# Fitting an antibody to a bacterial GSKIP domain-containing protein

A proline, flanked in its loop by histidine and aspartate, marks this site on a bacterial GSKIP domain-containing protein. The binder is an antibody Fv. All structures and binding effects here are computational predictions, with no experimental measurements behind them.

Target: MRHVADIPHPDMKLTLLAWNGKYLLKCEQGSLEQTYKVSEMDLLGSDAELPKLLDDAFVAAVLRRFAEMRADFAAALERQDLV

Starting binder: VH: EVTLKESGPALVKPTQTLTLTCTFSGFSLSTEFIGAGWIRQPPGKALEWLANIYTLFKNRYNPSLKNRLTISKDTSKNQVVLTMTNMDPVDTATYYCARIIWPALDVWGQGTMVTVSS VL: DIQMTQSPSSLSASVGDRVTITCLASEDIYDDLAWYQQKPGKAPKLLIYAADNLESGVPSRFSGSGSGTDYTLTISSLQPEDFATYYCQQSLGSTYTFGGGTKVEIK

The two are predicted to dock like this:
């Protein structure tokens, strides 16, 4: 797995990686993670263009997903008396 | 190895504008995405966050100081710059710059003491 | 604004003791919490990020725990070099907020 870039964000860690013919956009917040993959062959242009995916709409969607993921995971742990 | 170094005046008179410069070594602002912030610490007191700058996202400012702060970058000099207007003796502090990788400050400069007095 | 209440403000302990420091956030910060160590006359040093992730090069006697609004830094066996002030910091909501600090003194 090759590290391509770290992309600092105010609310989460964003990392661009390359693995097995794909680019990976890895988003981390606390104990949770979202990874978005795109084939290098399907990408128009170079990996230098991938940070353009991080527009306001996409970033907002990622952050909304983290909030939903945290609520769901916390509820699952609570239902099983693991917390 | 990434290092940061603050520079600027040690003494500022009340009402003057403070300009502080953070110079990066081992990290290129022209080729890499930046996340950097400024934090201050009055003598014997807690840390206070001032501002953050990012390559791809809007700058962020401490709301209590928002009208006094501007953060910017000069990629040709590998520097991040903080400007703070209308300085007052209560702004006397050590000022740090730091790098952001996770929403956390992973590399800090050594700090620079700024005294505001007549 | 998210308020961070750190406790205790100071403590004294002996080498080998287990030390715990607590931070309470005024609202859920979703594990977006970091811990820093600051020795006198020095810049802060990152210990823990994202509530429980140990920064590279930090001794394993340091650990972070907690969730929601309640977070804890633990030093499992206090060493002489751990004399310092410790700060928590939240990064949620586009602003950073530090706790008031905890001064740890070695007996």
């Amino acid at each position: 797995m090759r590290h391509v870039a770290d992309i600092p964000h105010p609310d989460m860690k964003l990392t661009l990686l390359a693995w097995n013919g794909k680019y990976l956009l890895k988003c981390e917040q606390g104990s949770l993670e979202q990874t978005y993959k795109v084939s290098e062959m399907d990408l128009l242009g170079s990996d230098a263009e991938l940070p353009k995916l991080l527009d306001d709409a996409f970033v907002a969607a990622v952050l909304r997903r983290f909030a939903e993921m945290r609520a769901d995971f916390a509820a699952a742990l609570e239902r099983q008396d693991l917390v | 190895e990434v290092t940061l170094k603050e520079s600027g005046p040690a003494l500022v008179k009340p009402t003057q504008t403070l300009t502080l410069t953070c110079t990066f070594s081992g990290f290129s602002l022209s080729t890499e995405f930046i996340g950097a912030g400024w934090i201050r610490q009055p003598p014997g007191k807690a840390l206070e966050w001032l501002a953050n700058i990012y390559t791809l996202f809007k700058n962020r400012y401490n709301p209590s100081l928002k009208n006094r702060l501007t953060i910017s970058k000069d990629t040709s000099k590998n520097q991040v710059v903080l400007t703070m207007t209308n300085m007052d003796p209560v702004d006397t502090a050590t000022y740090y710059c730091a790098r952001i990788i996770w929403p956390a400050l992973d590399v800090w400069g050594q700090g620079t003491m700024v005294t505001v007095s007549s | 604004d998210i308020q961070m209440t750190q406790s205790p403000s100071s403590l004294s302990a002996s080498v080998g003791d287990r030390v715990t420091i607590t931070c309470l956030a005024s609202e859920d910060i979703y594990d977006d919490l970091a811990w820093y160590q600051q020795k006198p006359g020095k810049a802060p040093k990152l210990l823990i990020y994202a509530a429980d992730n140990l920064e590279s090069g930090v001794p394993s006697r340091f650990s972070g725990s907690g969730s929601g609004t309640d977070y804890t830094l633990t030093i499992s066996s206090l060493q002489p070099e751990d004399f310092a002030t410790y700060y928590c910091q939240q990064s949620l909501g586009s602003t950073y907020t530090f706790g008031g600090g905890t001064k740890v003194e070695i007996k």

Binder residues carry H: (heavy chain) or L: (light chain), target residues have no prefix, and numbering is sequential along each chain. Initially, H:Tyr54, H:Phe57 and H:Arg60 surround that proline, Pro10, while CDR-L3 hydrogen-bonds to Asp11. Each variant is compared with the parent sequence, the best design so far.

## 1. L:D32T

L:Asp32, in CDR-L1, grazes Asp11, Gln29 and Gly30. L:D32T, compared with the parent sequence, is predicted to reduce affinity and is dropped. No reliable pose emerges, so contacts cannot explain the loss.

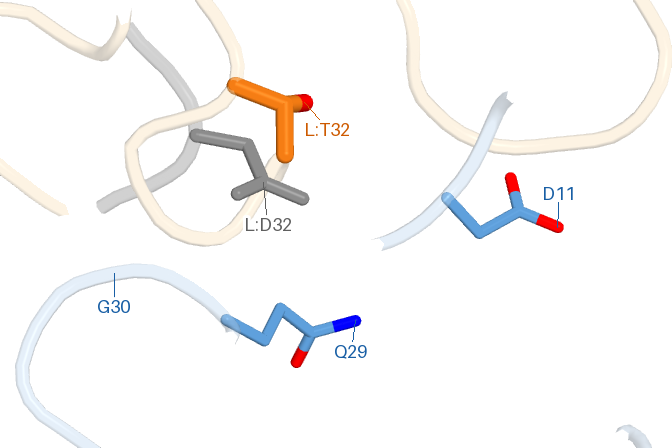
L:D32T near Asp11, Gln29 and Gly30, with the old side chain gray, the new one orange and target residues blue. Only one of the repeated predictions is pictured each time, with dashes for its possible hydrogen bonds; a bond that most other predictions lack is treated as absent in the text.

## 2. L:G93N

L:Gly93, in CDR-L3, hydrogen-bonds to Asp11 through its backbone. The L:G93N variant is predicted to outperform the parent sequence and replaces it. Asparagine only brushes Asp11, but H:Trp102 in CDR-H3 now lies against Pro10 and Asp11 and hydrogen-bonds to the Pro10 backbone. Packing is lost between H:Trp102 and Glu28, H:Pro103 and Met12, and L:Asp31 and Gly30. The benefit may therefore be indirect, arising from a resettled tryptophan.

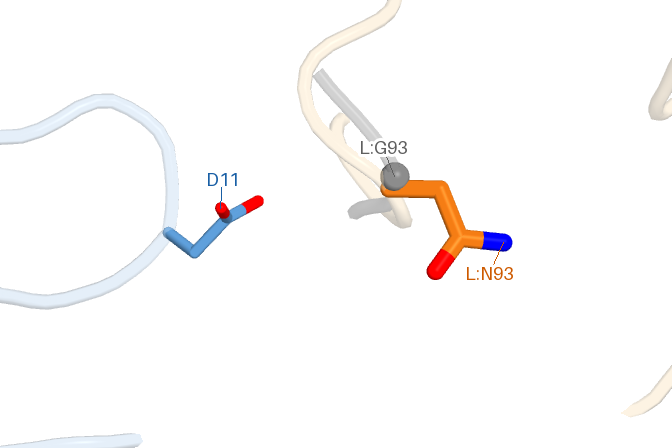
L:G93N beside Asp11.

## 3. L:D32Q

L:Asp32 now has no lasting contact with the target. The computed verdict on L:D32Q is improved binding, and the mutation is kept. Glutamine makes no lasting contact either. Removing negative charge near Asp11 might help, but threonine also removes it and fares worse in the earlier background, so the cause remains unclear.

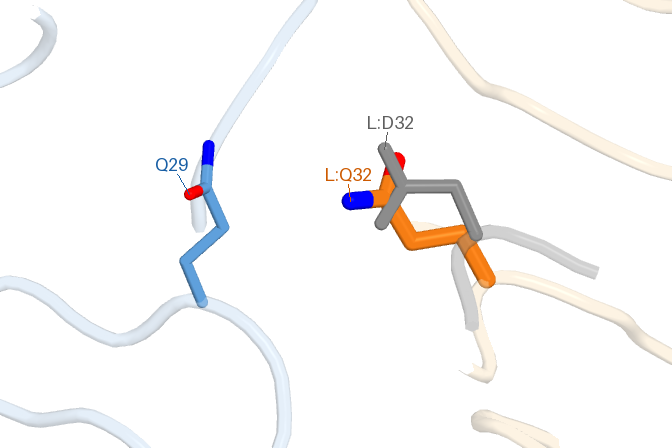
L:D32Q with Gln29.

## 4. L:S94T

L:Ser94, in CDR-L3, hydrogen-bonds to Asp11 through both backbone and side chain. L:S94T is predicted to reduce affinity, so serine stays. Threonine keeps the backbone bond and leans on Pro10, but loses the side-chain bond. Its extra methyl group may fit awkwardly against the target loop.

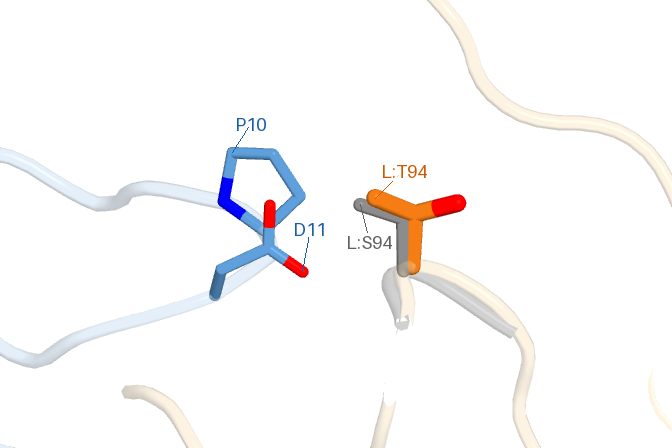
L:S94T beside Pro10 and Asp11.

## 5. H:I101R and L:S94G

H:Ile101, in CDR-H3, grazes Asp6 and Lys13, while L:Ser94 bonds to Asp11. The variant combining H:I101R and L:S94G is predicted to perform better than the parent sequence, and both mutations carry forward. Arginine finds no stable partner, and glycine retains the backbone bond to Asp11. Glycine may ease the loop's fit, or arginine may complement nearby acidic residues, but their contributions cannot be separated.

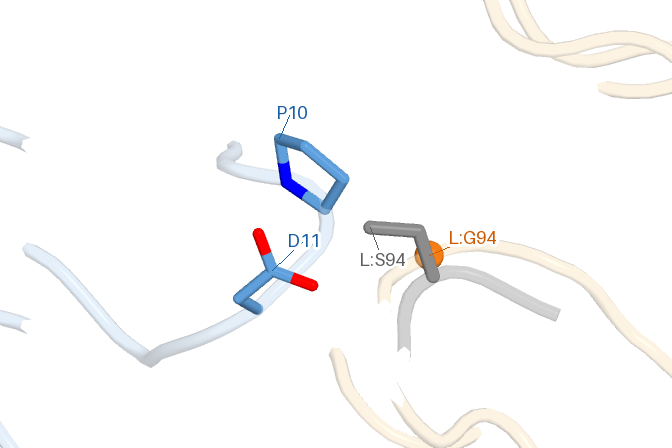
L:S94G beside Pro10 and Asp11.

## 6. H:Y54H

H:Tyr54, in CDR-H2, lies along Pro8, His9 and Pro10. The computed verdict on H:Y54H is greatly reduced binding, so tyrosine stays. The variant has no dependable pose. Aromatic faces pack well against proline rings, and the smaller, more polar histidine probably covers this stretch poorly.

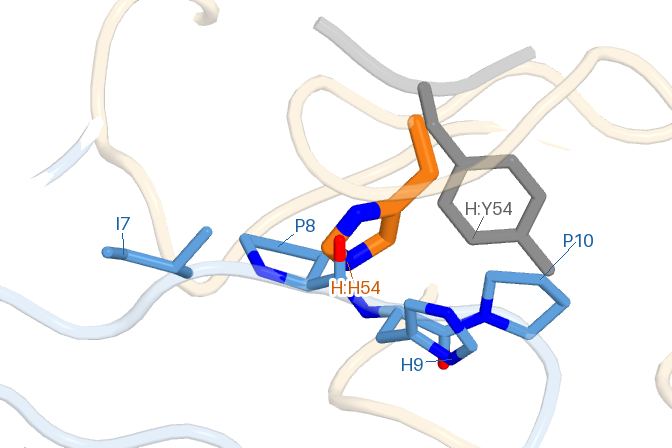
H:Y54H overlaid on the earlier pose, with Ile7, Pro8, His9 and Pro10.

## 7. H:I34L and H:F57R

H:Ile34, in CDR-H1, brushes Pro8, while H:Phe57, in CDR-H2, nestles among Ile7, Pro8, His9, Pro10, Leu14 and Leu54. Together, H:I34L and H:F57R are predicted to reduce affinity sharply, and neither is kept. The binding geometry is uncertain. Placing a charge in this largely nonpolar patch is a plausible cause, though the leucine may contribute.

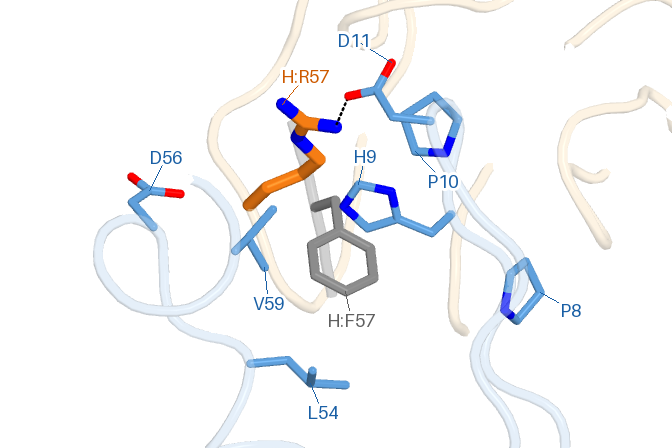
H:F57R with Pro8, His9, Pro10 and Leu54.

## 8. H:I34E and H:L56E

H:Ile34 lightly touches Pro8, and H:Leu56, in CDR-H2, rests on Pro51 in a target helix. With H:I34E and H:L56E, the variant is predicted to perform far worse than the parent sequence and is discarded. No convincing pose results. Either glutamate could be costly, since nonpolar surroundings offer a carboxylate little in exchange for lost water.

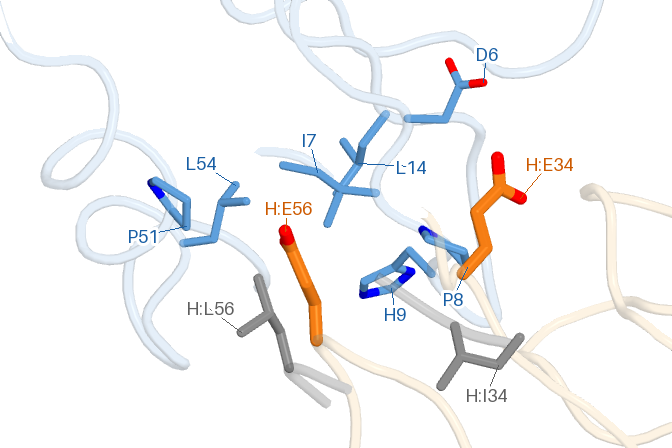
H:I34E and H:L56E overlaid on the earlier pose, with Ile7, Pro8, Pro51 and Leu54.

## 9. L:N93H

L:Asn93 makes only glancing contact with Asp11. The computed verdict on L:N93H is essentially unchanged binding, and asparagine stays. Histidine touches Asp11 just as lightly, suggesting that the earlier gain here needs no interaction unique to asparagine.

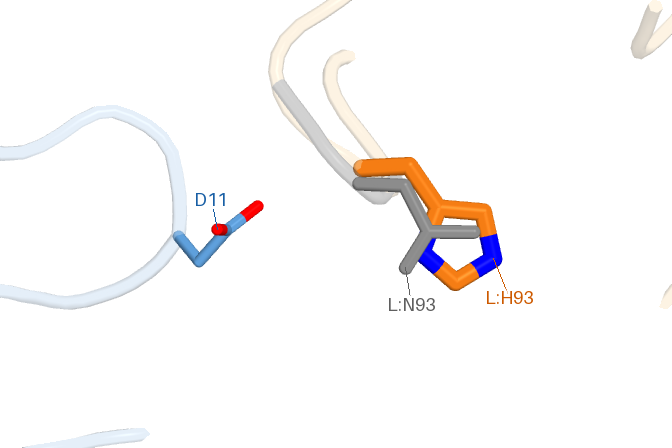
L:N93H beside Asp11.

## 10. L:G94F

L:Gly94 holds Asp11 through a backbone hydrogen bond. L:G94F is predicted to reduce affinity severely and is dropped. The complex cannot be modelled with confidence. A bulky ring may crowd the target loop or disfavor a backbone shape that glycine allows.

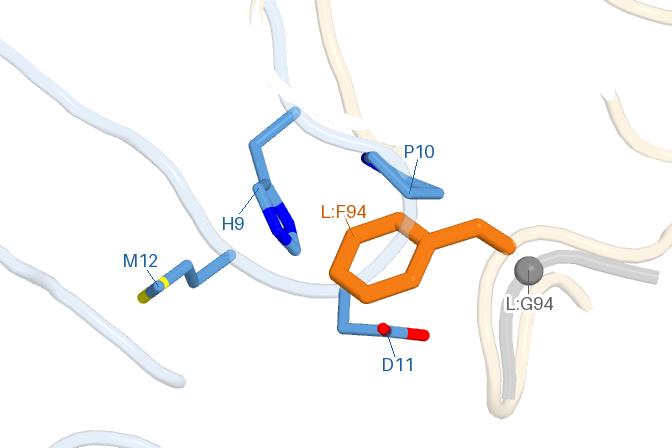
L:G94F overlaid on the earlier pose, with His9, Pro10, Asp11 and Met12.

## 11. H:Y54L

H:Tyr54 covers Pro8, His9 and Pro10. The H:Y54L variant is predicted to perform far worse than the parent sequence, which stands. It yields no trustworthy pose. Taken with histidine, leucine suggests that neither a small ring nor hydrophobicity alone replaces tyrosine's broad face.

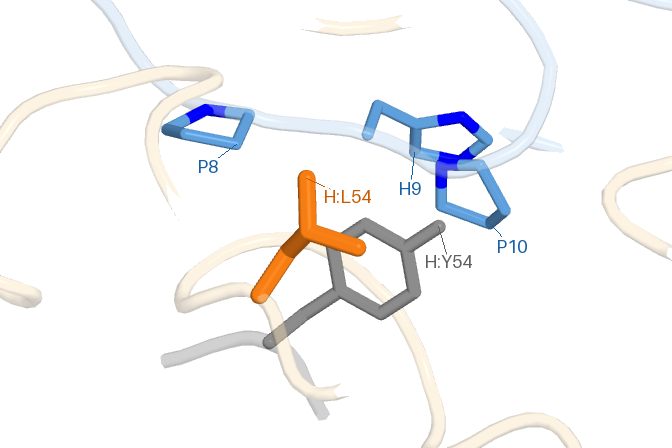
H:Y54L overlaid on the earlier pose, with Pro8, His9 and Pro10.

## 12. H:G35Y

H:Gly35, in CDR-H1, just reaches Pro8. The computed verdict on H:G35Y is greatly reduced binding, so glycine stays. The variant's placement is unresolved. Tyrosine may simply lack room, since a glycine with little target contact can still matter for the space it leaves.

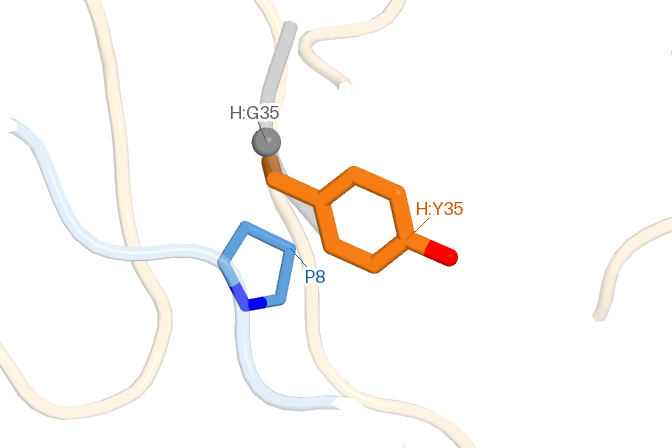
H:G35Y near Pro8.

## 13. H:F33Y

H:Phe33, in CDR-H1, sits against Ala5 and Ile7 on a target strand and against Pro51. H:F33Y is predicted to roughly preserve affinity, and the parent sequence stands. Tyrosine keeps the same partners, so the shared ring probably does the work while the hydroxyl is tolerated.

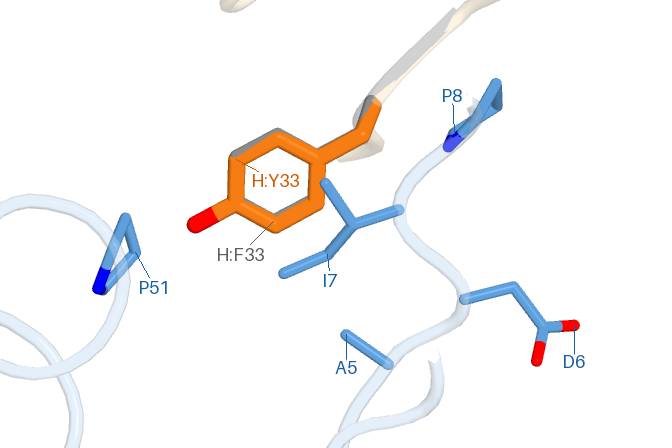
H:F33Y with Ala5, Ile7 and Pro51.

## 14. L:S91F

L:Ser91, in CDR-L3, skims Pro10. The L:S91F variant is predicted to perform worse than the parent sequence and is set aside. Phenylalanine also only skims Pro10, but the CDR-H3 contacts change. H:Arg101 gains a salt bridge to Asp6, H:Trp102 meets Asp6, and H:Pro103 meets Met12. Meanwhile, H:Trp102 loses its hydrogen bond to Pro10 and its packing against Pro10 and Asp11, which likely outweighs those gains.

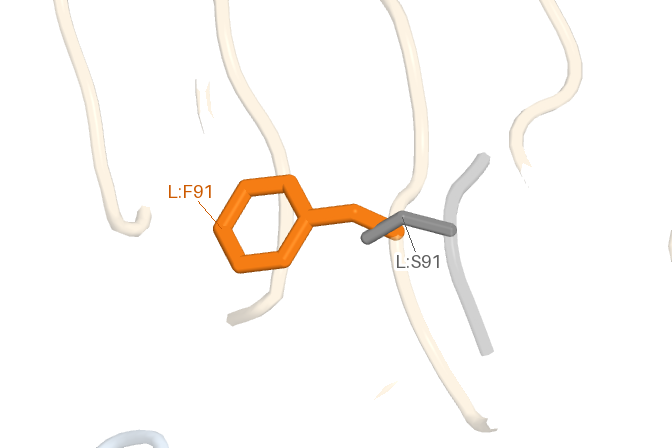
L:S91F, with no target residue close enough to draw.

## 15. L:G94K

L:Gly94 meets Asp11 through its backbone. The computed verdict on L:G94K is reduced binding, and glycine remains. Lysine keeps the backbone bond, lies against Pro10 and Asp11, and forms a salt bridge with Asp11, but H:Arg60 loses its packing against Pro10. The new bridge may not repay the cost of confining a long side chain and disturbing a neighbor.

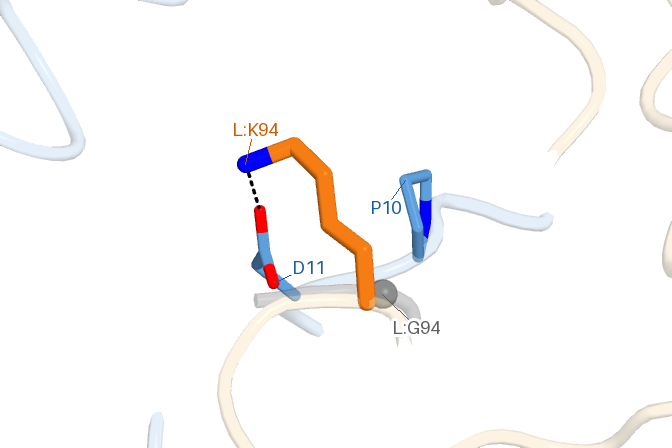
L:G94K beside Pro10 and Asp11.

## 16. H:F57S

H:Phe57 spans the patch formed by Ile7 through Pro10, Leu14 and Leu54. H:F57S is predicted to reduce affinity and is not kept. Serine reaches only Pro10, and the bond from L:Gly94 to Asp11 also disappears. Lost nonpolar packing is the likely cost.

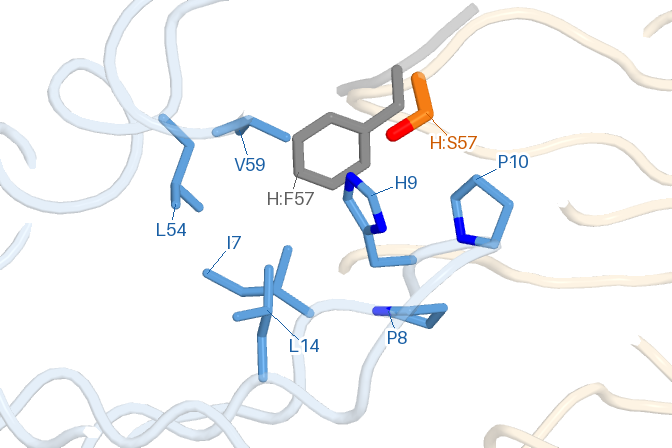
H:F57S with Ile7 through Pro10, Leu14 and Leu54.

## 17. H:F57I

H:F57I places a branched aliphatic side chain where phenylalanine covers that same patch. This variant is predicted to perform far worse than the parent sequence and is dropped. No credible pose emerges. The patch seems to prefer a flat ring, though contacts do not explain why isoleucine costs more than serine.

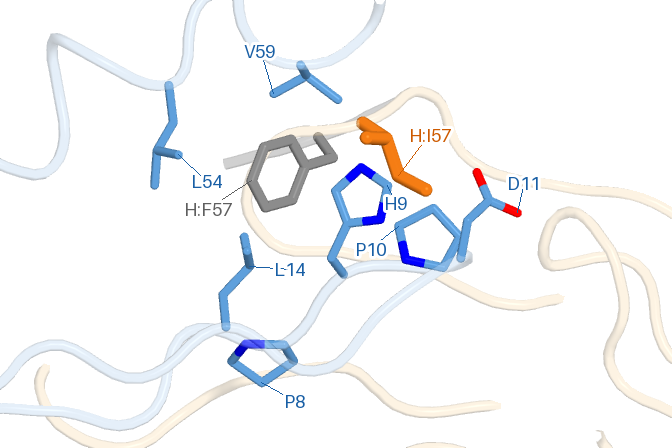
H:F57I overlaid on the earlier pose, with Pro8, His9, Pro10, Leu14 and Leu54.

## 18. H:Y54N

H:Tyr54 rests across Pro8, His9 and Pro10. The computed verdict on H:Y54N is greatly reduced binding, and tyrosine is retained. The pose is again uncertain. Like histidine and leucine, asparagine probably offers too little surface to span the prolines.

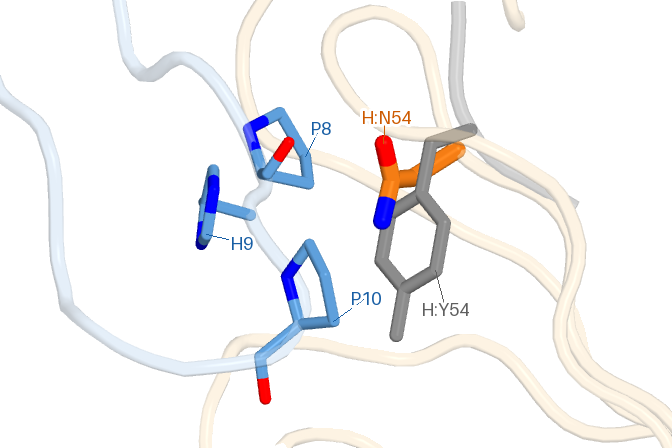
H:Y54N overlaid on the earlier pose, with Pro8, His9 and Pro10.

## What this target wants

The best design carries L:G93N, L:D32Q, L:S94G and H:I101R. It is predicted to bind far better than the start, with moderate confidence in the modelled interface.

Final binder: VH: EVTLKESGPALVKPTQTLTLTCTFSGFSLSTEFIGAGWIRQPPGKALEWLANIYTLFKNRYNPSLKNRLTISKDTSKNQVVLTMTNMDPVDTATYYCARIRWPALDVWGQGTMVTVSS VL: DIQMTQSPSSLSASVGDRVTITCLASEDIYDQLAWYQQKPGKAPKLLIYAADNLESGVPSRFSGSGSGTDYTLTISSLQPEDFATYYCQQSLNGTYTFGGGTKVEIK

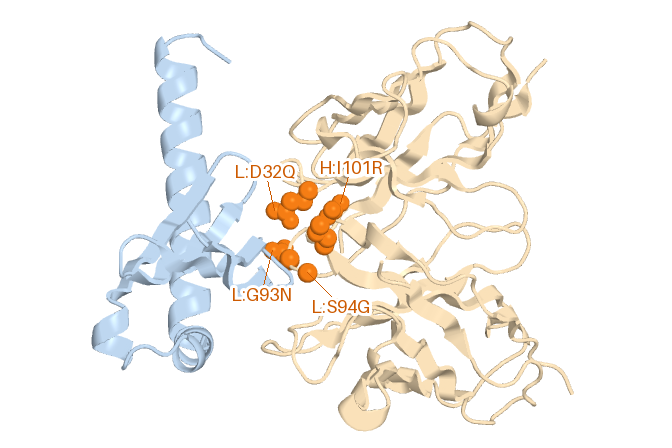
The final complex, with the target pale blue, the binder pale orange and side chains that differ from the start as orange spheres.

The predictions favor broad aromatic side chains around the target's proline loop: H:Tyr54 along Pro8 to Pro10, H:Phe57 reaching Leu14 and Leu54, and H:Trp102 bonded to the Pro10 backbone. Phenylalanine or tyrosine suits H:33, which shares Pro51 with nonpolar H:Leu56. Asp11 takes a salt bridge from H:Arg60 and a backbone bond from L:Gly94, while L:Tyr30 rests against Arg70. The roles of H:Trp102, H:Arg60 and L:Tyr30 are inferred from contacts, as none is mutated.

The predictions also favor glutamine at L:32, asparagine or histidine at L:93, and small residues at H:35, L:91 and L:94. They argue against giving up the large rings at H:54 and H:57, against adding contacts at the expense of those around Pro10 and, more tentatively, against placing charges on the nonpolar face of CDR-H1 and CDR-H2.